# Editing a minibinder against a Bacillus UPF0180 protein

A helical glutamate stands out on the target, the UPF0180 protein BLi01634/BL05144 from Bacillus licheniformis: although charged, it is ringed largely by nonpolar side chains from the starting design, a 68-residue minibinder. Every structure and binding outcome here comes from prediction rather than experiment.

Target sequence: MSKKIGIEQSLSDVEAALKEKGYEVVTMKTEDDAKGCDCCVVTGLDTDMLGISDTMTGASVIQATGLTADEICQQVEQKLQ

Starting binder: HNYYVMFYLFMKRLKKKLKKAKKNGEKAMKKVVKEMKKEFKELFKDAPDKDKMVKLFEKNSKKIIKSL

Backbone model:
């Protein structure tokens, strides 16, 4: 099963690691780039930003700050079980 | 679809535009919000809770403006 992972710009180490695991990786330049993604890796997540708790029920989002590429891959795998 | 991330990215872009428009005054900022609200509605037209997301757009736009 091929899953599509969206990443914010400048996460090249994460991109390489995810592609090695067989994921399709898209660099998210616009909002449309996130549409088809099963999981998104972002750098500046504001945890209380939007108050969209119902919409967040299906969201798979990982904050990359402070994590290695391997740790991010592990979280992606957990989110997509 | 990952509408949460789409919303996150959209609001980041809105904040950038509002920071730029602030130099040109309150009227310019209102114009940015009005134009981006139209874009928001088109981008999220197929979202399950479109009306709720429009309300969240407006609420978060006001929050961003207050923080500038």
């Amino acid at each position: 099963m091929s899953k599509k992972i969206g990443i914010e710009q400048s996460l090249s180490d994460v991109e390489a690691a995810l592609k090695e695991k067989g994921y399709e990786v898209v660099t998210m330049k616009t909002e449309d780039d996130a549409k088809g993604c099963d999981c998104c890796v972002v750098t500046g997540l504001d945890t209380d930003m939007l108050g969209i708790s119902d919409t967040m029920t299906g969201a798979s989002v990982i904050q990359a700050t402070g994590l290695t590429a391997d740790e991010i891959c592990q979280q992606v795998e957990q989110k997509l079980q | 679809h990952n509408y949460y991330v789409m919303f996150y990215l959209f609001m980041k872009r809105l904040k950038k535009k509002l920071k730029k428009a602030k130099k040109n005054g309150e009227k310019a900022m209102k114009k940015v919000v009005k134009e981006m609200k139209k874009e928001f509605k088109e981008l999220f037209k197929d979202a399950p809770d479109k009306d709720k997301m429009v309300k969240l757009f407006e609420k978060n736009s006001k929050k961003i403006i207050k923080s500038l």

That glutamate, target E31, meets binder M6, L9, F10 and L43 and forms a salt bridge with binder R13. The binder's first helix supplies most of the interface, while its third reaches target L50 and I52. Each mutant is made from the baseline, the best binder so far, and compared with it.

## L43M

What does methionine do at binder position 43, in helix 2? Computed binding holds level. The flexible side chain rests against target E31 just as leucine does, and the edit is not kept.

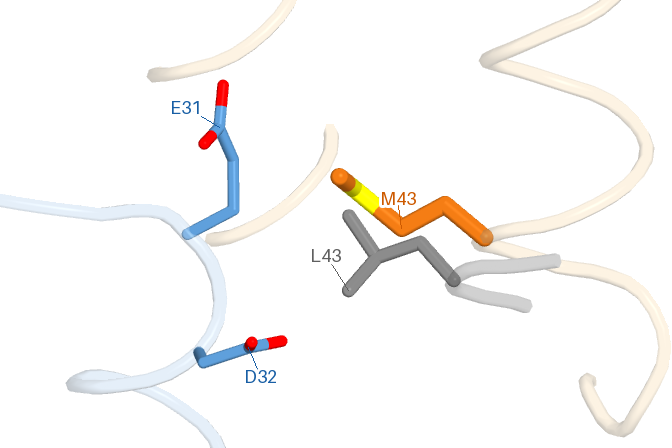
L43M beside target E31 and D32, with the old side chain gray, the new one orange and target residues blue. Dashes in these pictures mark polar contacts in a single prediction; some don't hold up in repeat predictions, and the text doesn't count them.

## L56I

Does moving the branch point of binder L56, in helix 3, matter? The modelled interaction is about as strong as before. Isoleucine keeps target I52 and adds L50 and G51, but the wider contact brings no clear benefit. Leucine stays.

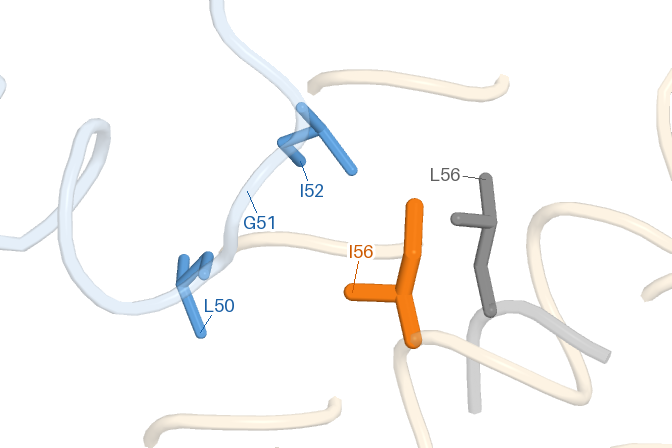
L56I with target L50, G51 and I52.

## L56K

What if the same position takes a charge? Computed binding again changes little, so the baseline stands. The binder shifts, and lysine exchanges target I52 for T55 and a salt bridge with D54. The gains and losses may offset each other.

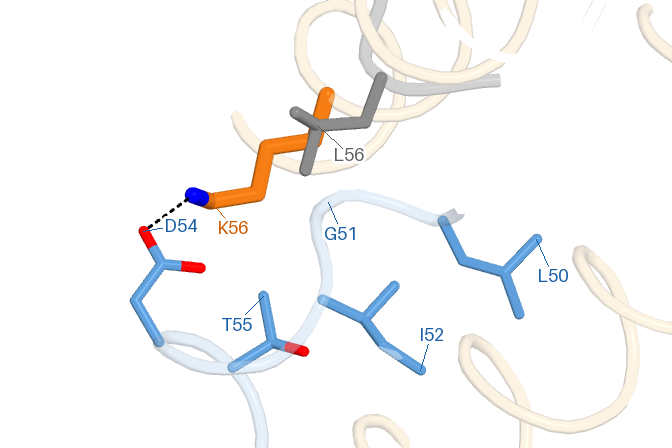
L56K with target I52, D54 and T55.

## F7W

How does a larger ring at binder position 7, in helix 1, fare? Predicted strength is essentially unchanged. Tryptophan retains target I52 and reaches D48 and M49, but binder M11 loses M49, suggesting that contact is mostly redistributed. Phenylalanine stays.

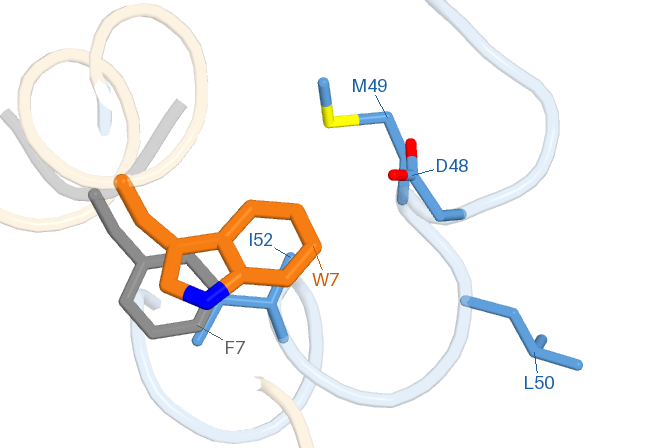
F7W with target D48, M49 and I52.

## H1S + Y4P

What follows from two smaller residues at the binder's N-terminus? The modelled interaction gets stronger, and both edits enter the baseline.

Serine only grazes target K35, where histidine made steady contact. Tyrosine spanned target I52, M56, A59 and V61, whereas proline sits on T55 and M56. Proline often suits a helix's first turn, which may help here, but neither edit is tested alone.

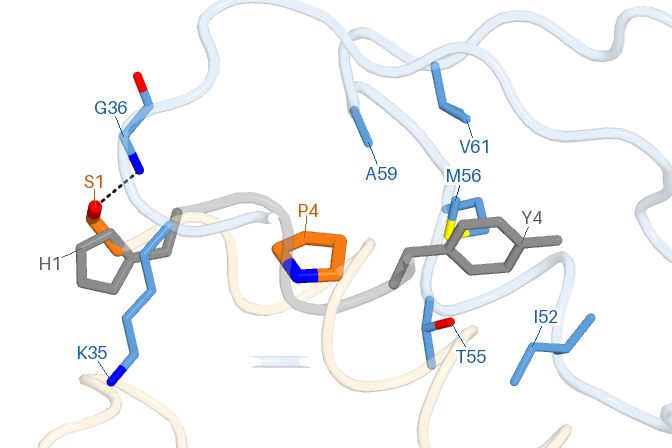
H1S + Y4P with target K35, I52, T55, M56, A59 and V61.

## K31L + L43M

What happens when L43M comes with K31L, also in binder helix 2? Computed binding goes up slightly, and both are carried forward.

Binder position 31 has no stable target contact before or after, and position 43 still meets target E31. L43M was neutral in the starting design, but the background has changed, and the contacts do not explain this gain.

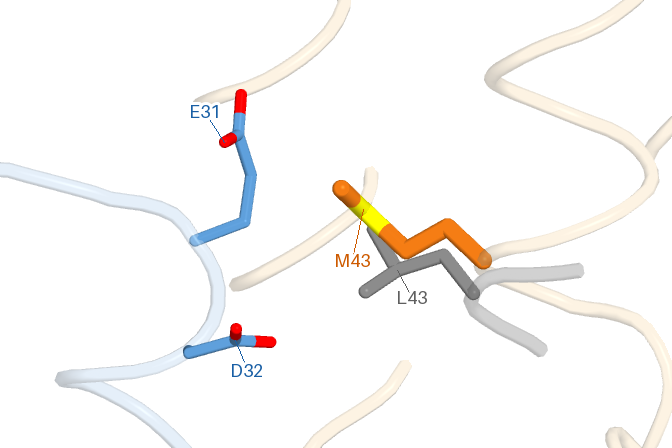
L43M with target E31 and D32.

## P4A + N24E

How does the binder respond to alanine early in helix 1 and glutamate at its far end? The modelled interaction holds steady, and neither edit is kept. Alanine retains target M56 but loses T55, while binder position 24 stays off the interface. Proline's ring therefore seems dispensable.

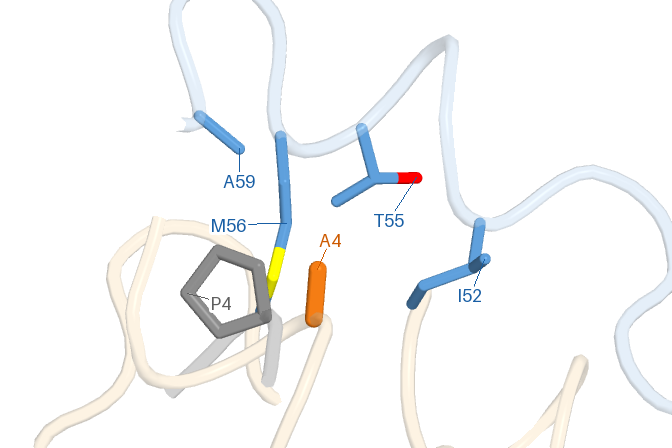
P4A with target T55, M56 and A59.

## R13Y + K63F

What comes of exchanging two positive binder residues for aromatic ones? Computed binding goes down sharply, and the pair is dropped.

In the baseline, R13 forms a salt bridge with target E31, and K63, in helix 3, hydrogen-bonds to the backbone of target D48. The mutant cannot be placed reliably. Losing positive charge beside an acidic surface is a plausible cause, though either edit could be responsible.

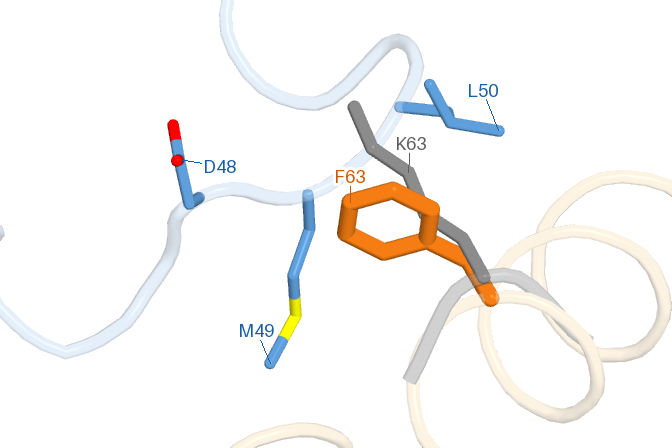
K63F with target D48, M49 and L50.

## P4D + K12S

What about aspartate and serine in binder helix 1? The modelled interaction gets far weaker, so the baseline stands.

No dependable binding arrangement emerges. Aspartate brings charge to where proline met target T55 and M56, and serine removes the lysine that paired with target E8 and hydrogen-bonded to T43. Either change could be costly.

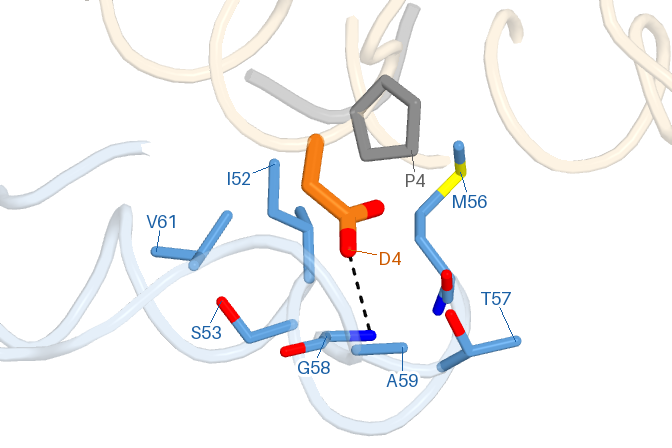
P4D with target I52, M56, A59 and V61.

## V5T + F10G

How do threonine and glycine fare along binder helix 1? Computed binding goes down, and neither is kept.

Threonine reaches the same target residues as valine, M28, A34 and C40, but brings a hydroxyl into that nonpolar patch. Glycine hardly meets target E31, which F10 held through side-chain contact and a backbone hydrogen bond, and it may also loosen the helix. The two effects cannot be separated.

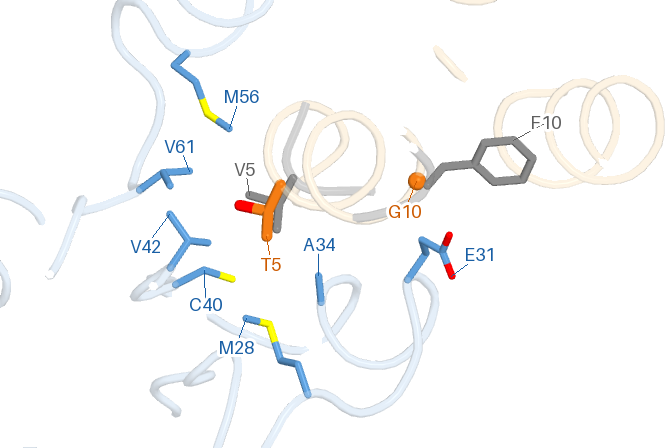
V5T + F10G with target M28, E31, A34 and C40.

## S1Q + M43K

What does a lysine at binder position 43 do, alongside a terminal glutamine? Predicted strength stays about the same, as does the baseline.

Glutamine, like serine, only brushes target K35. Lysine adds salt bridges with target E31 and D32, but hydrogen bonds from binder F10 to target E31 and from binder K12 to target T43 disappear, perhaps cancelling the benefit.

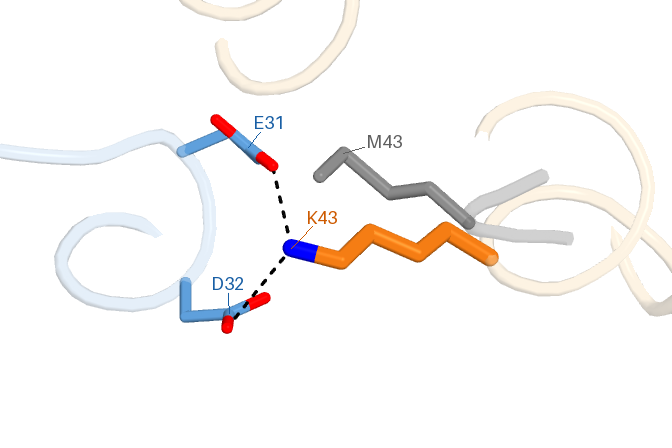
M43K with target E31 and D32.

## K59L

How does leucine compare with lysine at binder position 59, in helix 3? Computed binding scarcely moves. Lysine lies against target L50, while leucine, though more hydrophobic, only skims it. Lysine stays.

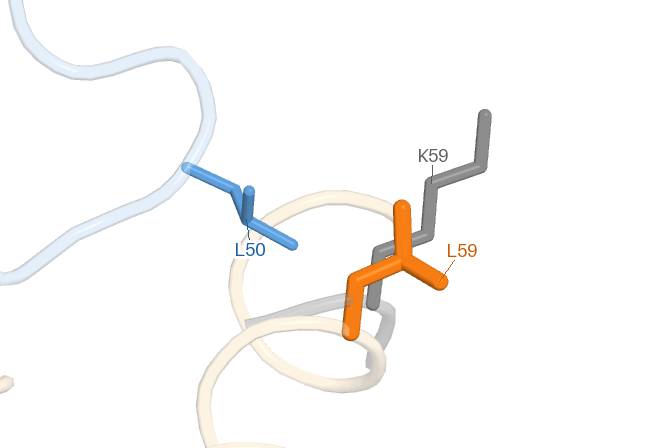
K59L with target L50.

## N2Q + L9H

What results from a longer amide in the binder's opening loop and histidine in helix 1? The modelled interaction gets much weaker, and both edits are discarded.

The mutant's placement is uncertain. In the baseline, N2 hydrogen-bonds to the backbone of target A34, and L9 nestles against target M28 and E31. Glutamine may overreach that bond, or polar histidine may fit leucine's place poorly.

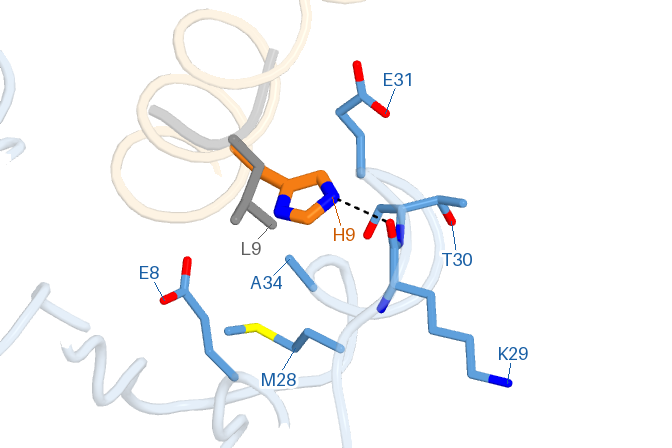
L9H with target E8, M28 and E31.

## V5I + M43L

Do two conservative nonpolar swaps make a difference? Computed binding goes down, so the baseline is retained.

Restored binder L43 still meets target E31. Isoleucine keeps target A34 and C40 but trades M28 for M56 and V61, while binder Y8 loses its hydrogen bonds to target E8 and the G44 backbone. Added bulk may nudge helix 1, although V5I is not isolated.

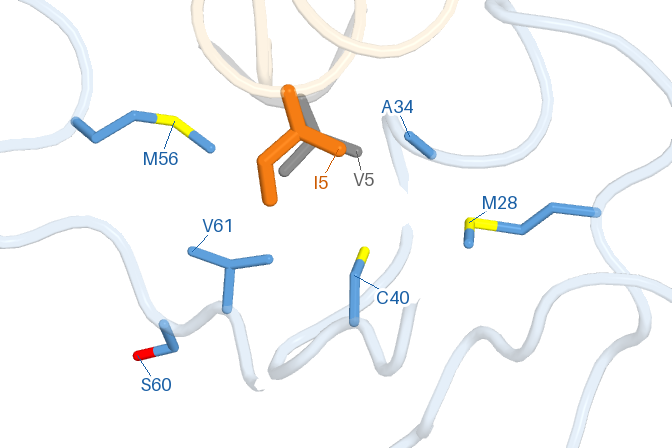
V5I with target M28, A34, C40, M56 and V61.

## F57Y

What does a hydroxyl on binder F57, in helix 3, change? The modelled interaction is much the same. Neither ring contacts the target consistently, and the edit is left out.

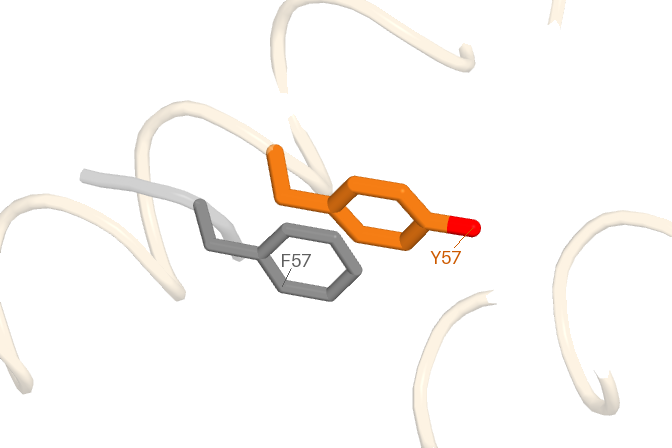
F57Y, with no target residue near enough to draw.

## F40L

What if binder F40, in helix 2, shrinks to leucine? Computed binding goes up, and F40L joins the baseline.

Neither residue has a stable target contact. Elsewhere, binder P4 gains target A59, and binder K15 gains a salt bridge with target D48 and contact with M49. The effect appears indirect, perhaps through a change in how the binder's helices settle together.

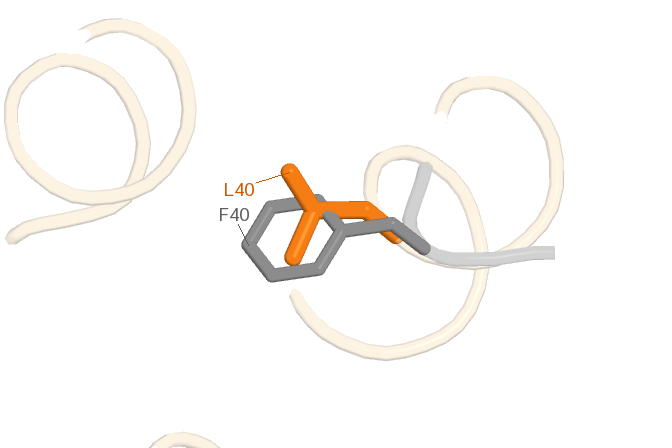
F40L, with no target residue within drawing range.

## K50Y + K59L

What happens when binder helix 3 gives up two lysines? Predicted strength holds level, and neither edit is kept. Binder position 50 remains off the interface. Leucine now rests on target L50, which lysine only brushes in this baseline, but binder L56 loses target I52, possibly an even trade.

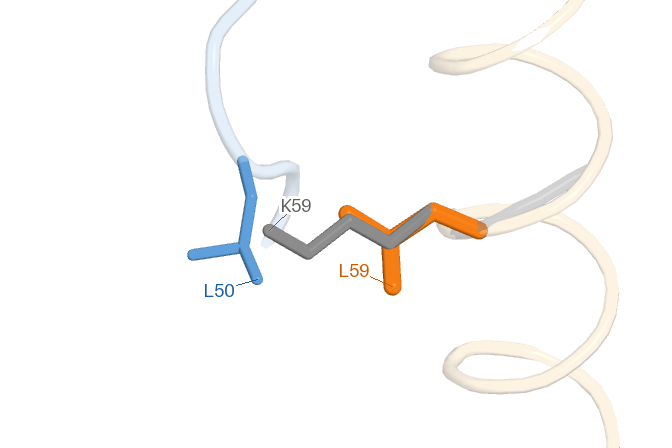
K59L beside target L50.

## K17E + M53Y

How does a charge reversal in binder helix 1 combine with tyrosine in helix 3? The modelled interaction gets weaker, and the pair is dropped.

Neither original residue contacts the target steadily, nor does the glutamate, and tyrosine merely grazes target T55. Binder K12 loses its hold on target T43 and L45. Repulsion from the acidic target or altered internal packing could contribute, but the contacts leave the cause open.

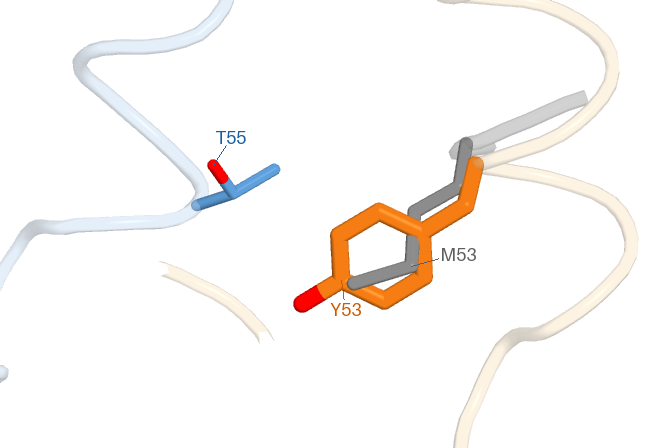
M53Y with target T55.

## P4N + Y8K

What do asparagine and lysine do on the binding face of helix 1? Computed binding goes down steeply, and the baseline stands.

The binder shifts, with asparagine meeting target L50 and M56 in place of M56 and A59. Lysine forms a salt bridge with target E8 and a hydrogen bond to the T43 backbone, but loses tyrosine's contacts with target V42, G44 and M56. A charge pair may be a poor substitute for a fitted ring, though P4N may share the cost.

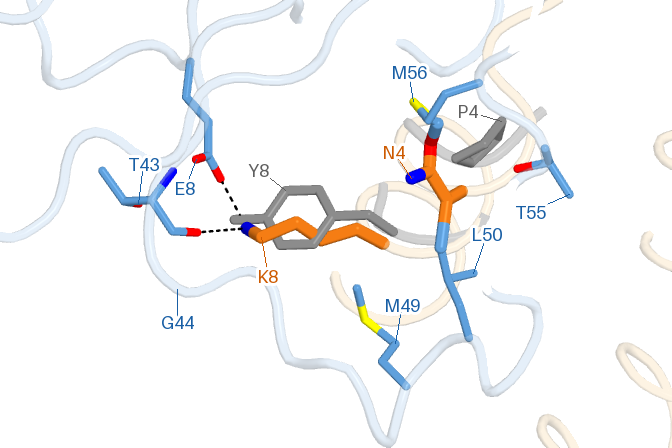
P4N + Y8K with target E8, T43, G44, M49, L50 and M56, the old binder laid onto the new pose.

## H1S + Y4P + K31L + F40L + L43M

The best design overall carries these five edits. Its modelled interaction is far stronger than the starting design's, though the interface is predicted with only moderate confidence.

Final binder: SNYPVMFYLFMKRLKKKLKKAKKNGEKAMKLVVKEMKKELKEMFKDAPDKDKMVKLFEKNSKKIIKSL

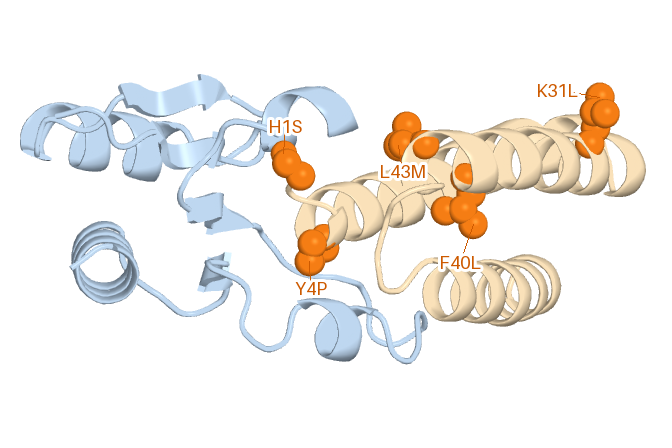
The final complex, with the target pale blue, the binder pale orange and side chains that differ from the start as orange spheres.

## What this target wants from a binder

The predictions favor a first helix with a closely fitted, largely nonpolar face. Binder position 4 suits a compact proline or alanine against target M56. Binder V5 fits target M28, A34 and C40, while binder M6, L9 and F10 surround target E31. Binder Y8 offers both ring contact and hydrogen bonds to target E8 and G44. Binder F7, M11 and L56 cover the target's M49 to I52 stretch.

Positive side chains border this face: binder K12 pairs with target E8, R13 with target E31, and K15 with target D46 and D48. Binder positions 7, 43, 56 and 59 tolerate some variation, and leucine is favored over phenylalanine at position 40 despite lying off the interface.

The predictions disfavor removing binder K12 or R13, replacing Y8, L9 or F10 with polar or very small residues, making position 4 or 5 polar, and enlarging V5. They also disfavor K17E + M53Y. All these cautions come from paired edits, so each position's share remains an inference.